Student: The target is the bacterial hydrogenase maturation factor HybG: MCLAIPAEVVEIQSDTMAKCRVGQSETYIETSTMLLESPAEIGDFVIVHAGFALRKLDFDEAQETLRLLRQMAGINENTPGAF
The starting binder is an antibody Fv: VH: EVQLQESGPSLVKPSQTLSLTCSVTGDSISSSGWSWIRKFPGNKLEYMGYITRSGFTDYHPSLKSRISITRDTSKNQHYLQLSSVTTEDTATYYCANVNLRYWGEGTLVTVSA VL: DIVLTQSPATLSVTPGDSVSLSCRASQSVSSFLHWYQQKSHESPRLLIKYASELMSGIPSRFSGSGSGTDFTLSINSVETEDFGMYFCQQSSNSPWTFGGGTKLEIK

Co-folded model of the target and the binder:
Amino acid sequence: MCLAIPAEVVEIQSDTMAKCRVGQSETYIETSTMLLESPAEIGDFVIVHAGFALRKLDFDEAQETLRLLRQMAGINENTPGAF
Amino acid sequence: EVQLQESGPSLVKPSQTLSLTCSVTGDSISSSGWSWIRKFPGNKLEYMGYITRSGFTDYHPSLKSRISITRDTSKNQHYLQLSSVTTEDTATYYCANVNLRYWGEGTLVTVSA
Amino acid sequence: DIVLTQSPATLSVTPGDSVSLSCRASQSVSSFLHWYQQKSHESPRLLIKYASELMSGIPSRFSGSGSGTDFTLSINSVETEDFGMYFCQQSSNSPWTFGGGTKLEIK
């Protein structure tokens, strides 16, 4: 099962595609936005699963989700844990 | 509520670096990033570039070699630096959020010898 | 770069008239087209996002339509406060671009 990953929309590439960034890392996810209820906007936080943005998150949700993923994966303080 | 205010010099000499500050007040609850736009004489608007909350930057291709947009989240400020200016950079400079919902008042910058 | 062509360049009307402003894109921008008003000595003000979504606080006499390459901003019964510049802007492709503007002025 693929993990659902919180990310920030950093670039709009088309009406159906966006570039998303995980925290302040150099990890970028090319993401389909066609499942979102409203157009993706730069600065949005989204939950990404299997290459699709499933829904928008607010900032606090995105931060908490990222923190929980770090805990589950056993990632130490050297990985980006904040947006 | 959200208010943006540009500050910086109104006159810059050719070949110098234009440096502007945008101060954000009224709260930064918005999760969006920050951008700079300029309006040339003759009412032509140009979206210069932006910085996201996570620090990703993207710049207009024509400015990419001489533009830098940075931020200081502890001061609720973001900055524009445009190097090697010419008289063609004379414009009113606006700061805004990345999606252009909130705009500063604008500041006229004249590049003249 | 996507070029947005606005027409007419100037539109002279009497308060109470209904008007339409055109924005044409050089290639499809889907619905990623936005409209701004700028009055003298003021900053631009977002009126409509995504072709037809009226922003909160904007009078209902403003409306937008279109998709792809051909877009219209309509003002039903122009009021004196509506005179000024109107710009369209696309957010479909980098770099984001603005139209050249339409000046709405009193006849």
Where do they meet?

Tutor: Along the target's strands and neighboring loops. With each chain numbered sequentially, CDR-H2 covers target E8, V10 and Y28, CDR-H3 reaches target I42, and the light chain faces target D15, P39 and E41. These structures and the binding effects that follow, however believable, are computed rather than measured.

Student: What does light-chain Y50N do in the first round?

Tutor: Predicted affinity falls sharply. The CDR-L2 tyrosine rests against target P39 and E41 and hydrogen-bonds to E41. Asparagine only grazes them, probably because it is too short. The starting design remains the incumbent, our best so far.

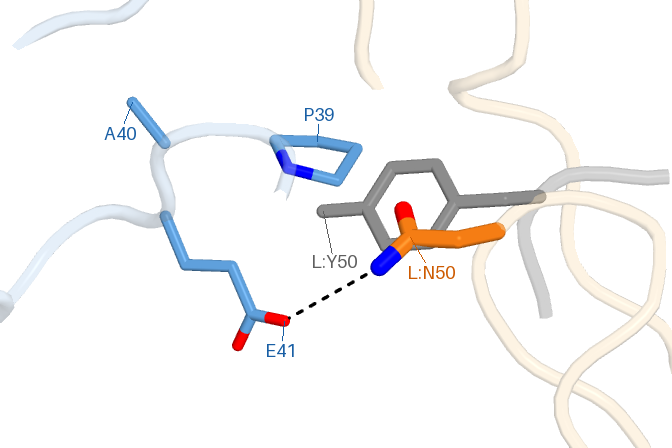
Light-chain Y50N, with the old side chain gray, the new one orange, and target P39, A40 and E41 blue. These views use one predicted model apiece and draw its polar contacts as dashes; the discussion ignores those that don't recur across predictions.

Student: And heavy-chain F56Q?

Tutor: It is predicted to be very harmful. In CDR-H2, phenylalanine lies against target V10 and Y28. A polar amide presumably suits that greasy patch poorly, but the variant has no reliable pose to inspect.

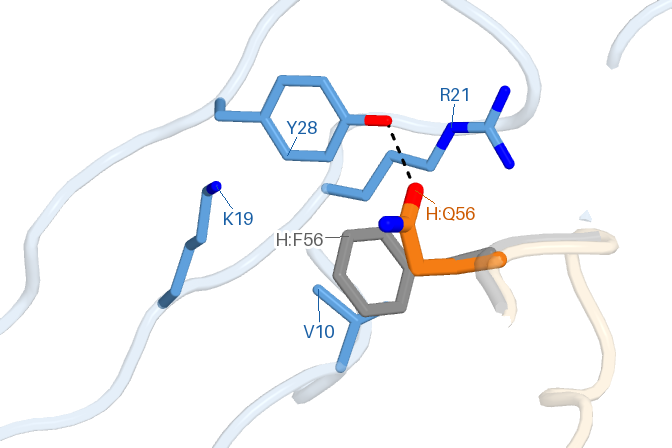
Heavy-chain F56Q beside target V10, K19, R21 and Y28.

Student: What about light-chain S30R?

Tutor: Predicted affinity falls. This CDR-L1 serine fits against target D15 and hydrogen-bonds to it. Arginine merely brushes target S14 and D15, so a close contact is lost without a salt bridge to replace it.

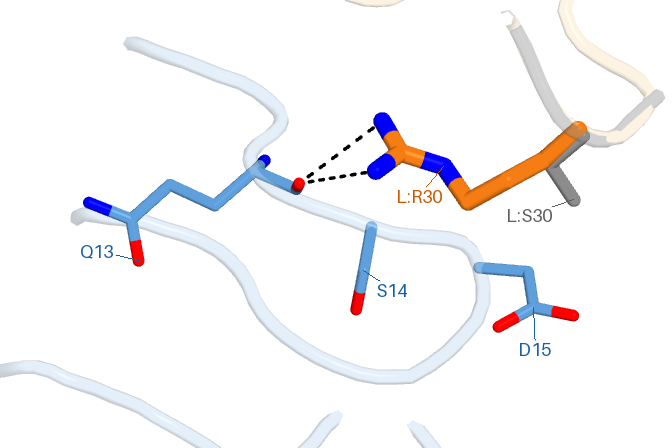
Light-chain S30R near target Q13, S14 and D15, with the old binder overlaid on the new pose.

Student: How does light-chain S92N fare?

Tutor: Predicted affinity holds about level. The CDR-L3 serine skims target I12, Q13 and S14. Asparagine meets target S14 and hydrogen-bonds to the D15 backbone, while light-chain F32 gains contact with target I12. These additions bring no clear benefit, and the incumbent stays.

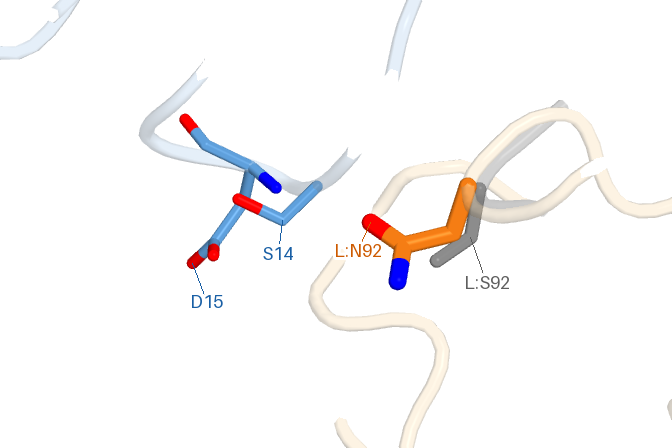
Light-chain S92N with target S14 and D15.

Student: What happens with heavy-chain D58G?

Tutor: Predicted affinity rises, making this variant the incumbent. The CDR-H2 aspartate sits near target E11, placing two negative charges together. Glycine makes no lasting target contact, so the gain probably comes from removing repulsion.

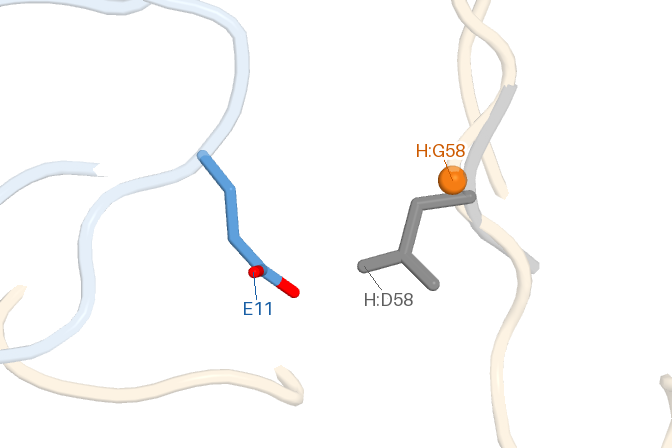
Heavy-chain D58G and target E11.

Student: On that background, what does light-chain S92Y do?

Tutor: It is predicted to be harmless, but no improvement. Tyrosine turns serine's glancing contact with target S14 and D15 into packing, while light-chain N93 loses a hydrogen bond to the target Q13 backbone. The effects may cancel.

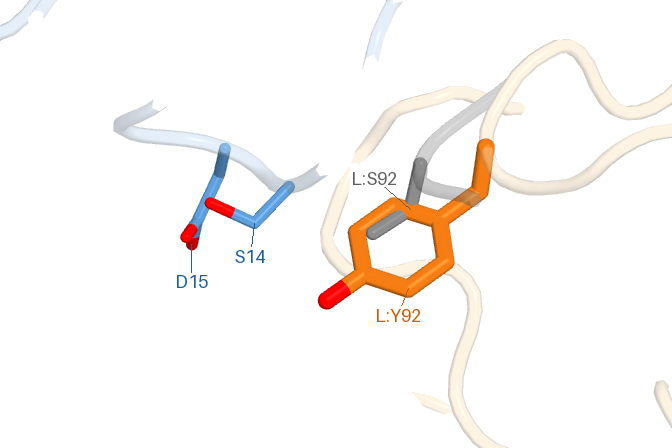
Light-chain S92Y beside target S14 and D15.

Student: And heavy-chain N99G?

Tutor: That mutation is predicted to be harmful. The CDR-H3 asparagine hydrogen-bonds to the backbone of target I42, whereas glycine keeps no stable contact. A new salt bridge between light-chain K49 and target E41 apparently fails to compensate.

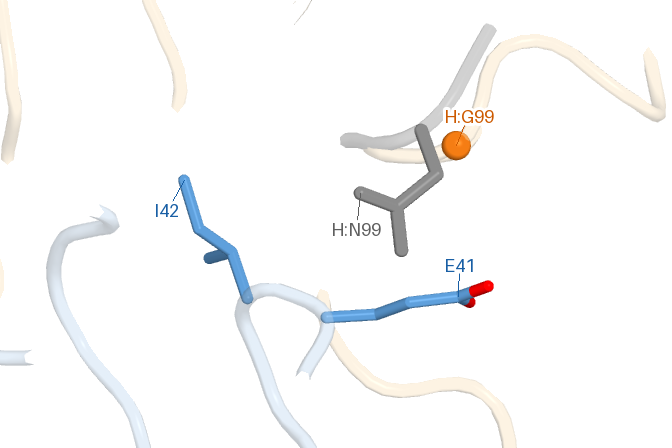
Heavy-chain N99G near target E41 and I42.

Student: What comes of heavy-chain Y50P?

Tutor: Predicted affinity falls steeply. This CDR-H2 tyrosine links two target segments, hydrogen-bonding to the V10 backbone and leaning on I42. Proline lacks its ring and hydroxyl reach and might distort the binder's backbone, though the resulting pose is uncertain.

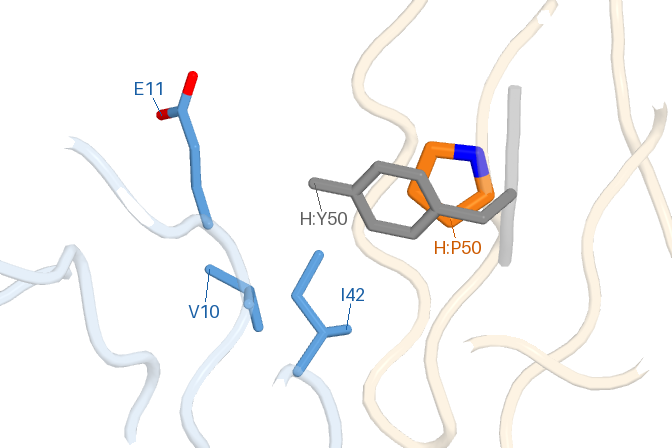
Heavy-chain Y50P with target V10, E11 and I42.

Student: How about light-chain S92R?

Tutor: There is little change in predicted affinity. Arginine replaces serine's faint contacts with packing on target S14 and a salt bridge to D15. Perhaps offsetting that, light-chain S30 stops packing against target D15, and light-chain N93 loses its bond to the target Q13 backbone.

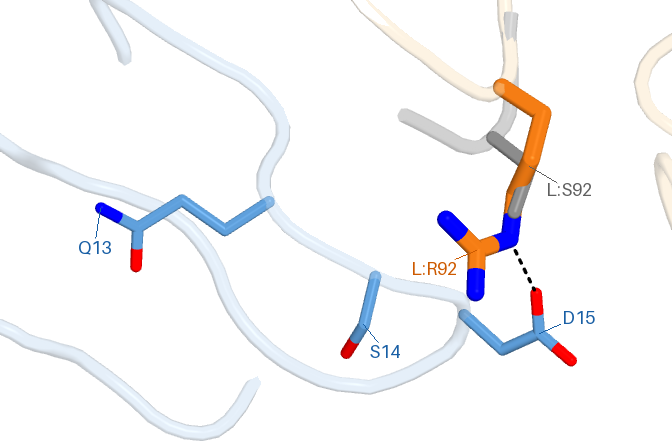
Light-chain S92R beside target Q13, S14 and D15.

Student: What does heavy-chain S54R give?

Tutor: A large fall in predicted affinity. The CDR-H2 serine hydrogen-bonds to target E8 and R21 through both backbone and side chain. Arginine may be too bulky here, or be repelled by target R21, but no dependable pose settles this.

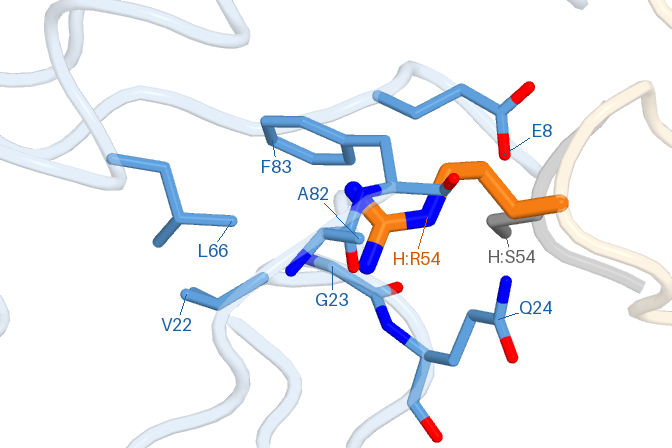
Heavy-chain S54R overlaid on the earlier design's pose, near target E8, V22, G23 and Q24.

Student: And heavy-chain Y50N?

Tutor: It is predicted to be strongly harmful. The variant cannot be placed with confidence. Asparagine can form hydrogen bonds, but probably cannot span the target V10 backbone and I42 as tyrosine does.

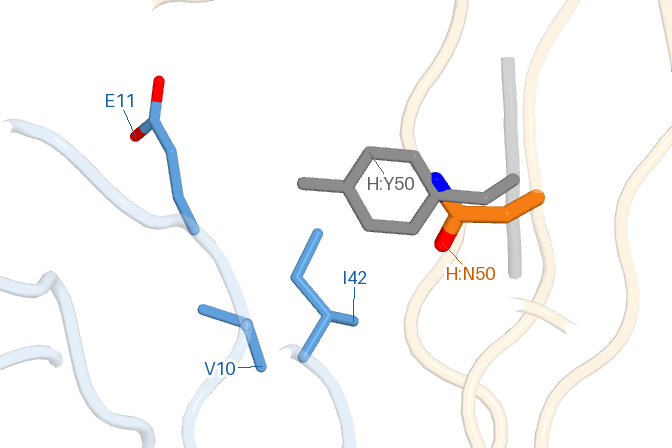
Heavy-chain Y50N near target V10, E11 and I42.

Student: What happens with light-chain F32R?

Tutor: It is predicted to be helpful and joins heavy-chain D58G in the incumbent. The CDR-L1 phenylalanine rests on target D15 and P39. Arginine instead forms a salt bridge with target D15 and a hydrogen bond to the A40 backbone. A long, positive side chain seems to match this acidic spot better than a nonpolar ring.

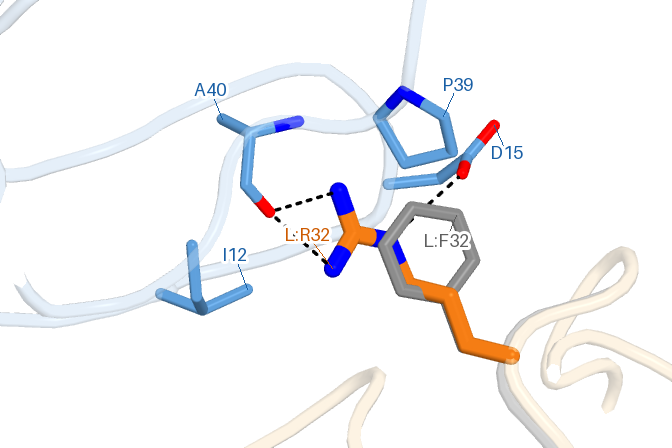
Light-chain F32R with target I12, D15, P39 and A40.

Student: How does heavy-chain S54R fare on this incumbent?

Tutor: Predicted affinity again falls sharply. Serine still bonds to target E8 and R21 in the incumbent, and the arginine variant again lacks a trustworthy pose. The light-chain change apparently does nothing to accommodate it.

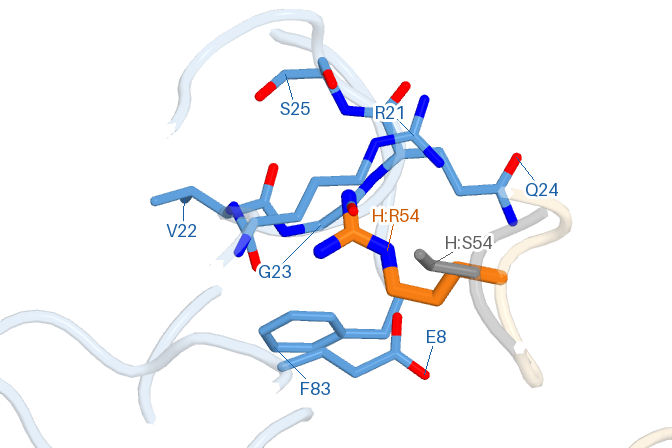
Heavy-chain S54R superimposed on the earlier design's pose, beside target E8, R21, G23 and Q24.

Student: What about light-chain N93S?

Tutor: Predicted affinity hardly moves, so the incumbent stays. By this round the CDR-L3 asparagine only grazes target Q13, and serine likewise skims target I12 and Q13. Little seems to be at stake.

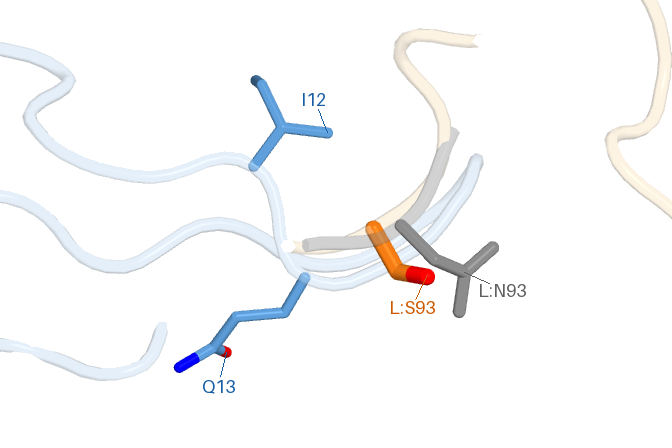
Light-chain N93S near target I12 and Q13.

Student: And heavy-chain S54T?

Tutor: This one is predicted to be harmless. Threonine retains serine's hydroxyl and the hydrogen bonds to target E8 and R21, which probably explains why it is tolerated where arginine is not. Extra packing against target E8 and F45 yields no clear gain, so the mutation is not kept.

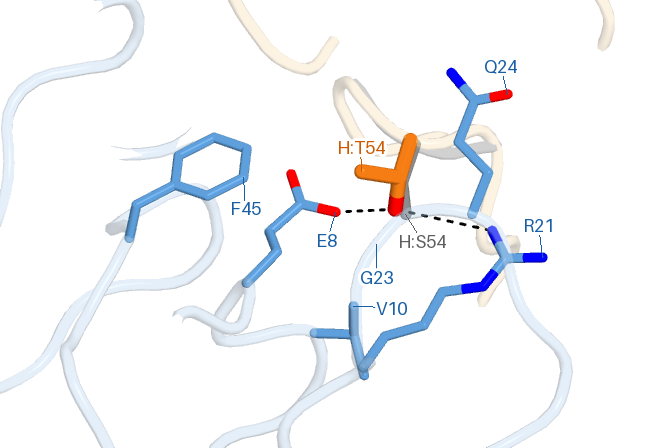
Heavy-chain S54T with target E8, V10, R21 and F45.

Student: What does light-chain S94T do?

Tutor: It leaves predicted affinity about the same. At this CDR-L3 position both residues make only marginal contact with target E11 and I12, so the added methyl seems to find little to touch. The incumbent stands.

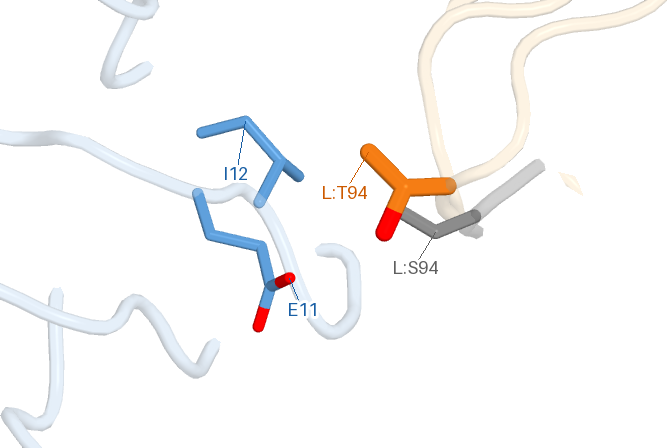
Light-chain S94T beside target E11 and I12.

Student: How about heavy-chain T52I?

Tutor: Predicted affinity falls. The CDR-H2 threonine hydrogen-bonds to target E8 and touches V10. Isoleucine lies against both but has no hydroxyl, and heavy-chain R53 also loses its backbone bond to target E8. That carboxylate appears to need polar partners more than packing.

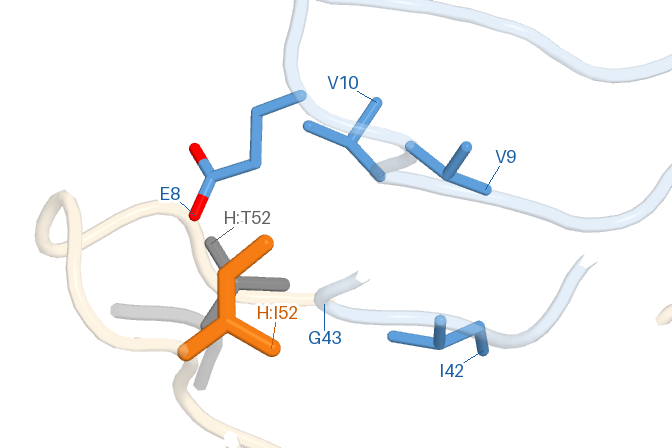
Heavy-chain T52I near target E8, V10 and I42.

Student: And heavy-chain F56L?

Tutor: It is predicted to be very harmful. Leucine keeps contact with target Y28 but trades V10 for R21. Heavy-chain R53 loses its backbone bond to target E8, and heavy-chain S54 loses those to target E8 and R21. Together with the glutamine result, this suggests that the ring's shape helps seat the loop, and that hydrophobicity alone is insufficient.

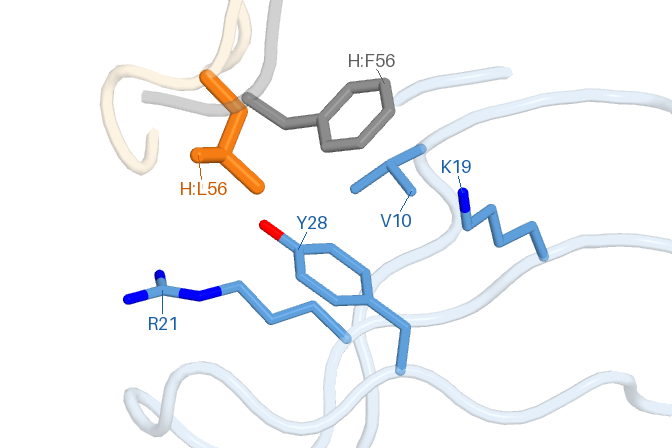
Heavy-chain F56L with target V10, K19, R21 and Y28.

Student: Which design comes out best overall?

Tutor: The one carrying heavy-chain D58G + light-chain F32R. Its predicted affinity is far above that of the start, and its interface is modelled with confidence. Its sequence is: VH: EVQLQESGPSLVKPSQTLSLTCSVTGDSISSSGWSWIRKFPGNKLEYMGYITRSGFTGYHPSLKSRISITRDTSKNQHYLQLSSVTTEDTATYYCANVNLRYWGEGTLVTVSA VL: DIVLTQSPATLSVTPGDSVSLSCRASQSVSSRLHWYQQKSHESPRLLIKYASELMSGIPSRFSGSGSGTDFTLSINSVETEDFGMYFCQQSSNSPWTFGGGTKLEIK

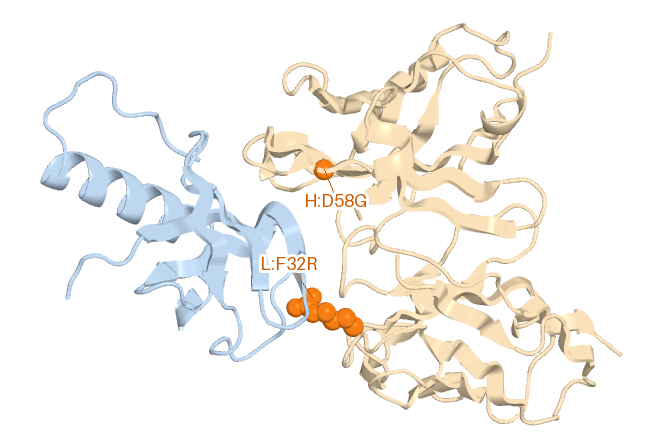
The whole final complex, with the target pale blue, the binder pale orange, and the mutations heavy-chain D58G + light-chain F32R marked by orange spheres.

Student: So what does this target want from a binder?

Tutor: The predictions favor a closely fitted CDR-H2. That means small hydroxyl-bearing side chains facing target E8, with threonine at heavy-chain 52 and serine or threonine at heavy-chain 54. It also means aromatic rings, with heavy-chain Y50 spanning target V10 and I42, and heavy-chain F56 covering target V10 and Y28. Elsewhere they favor heavy-chain N99 bonding to the target I42 backbone, and light-chain Y50 against target P39 and E41.

For charge, they favor removing the acid at heavy-chain 58, near target E11, and placing arginine at light-chain 32 to pair with target D15. Placement matters, since arginine is predicted to be harmful at light-chain 30 and very harmful at heavy-chain 54. The mutations tried at light-chain 92, 93 and 94 make little difference. Above all, the predictions argue against shrinking those three aromatic side chains or disrupting the hydrogen bonds around target E8.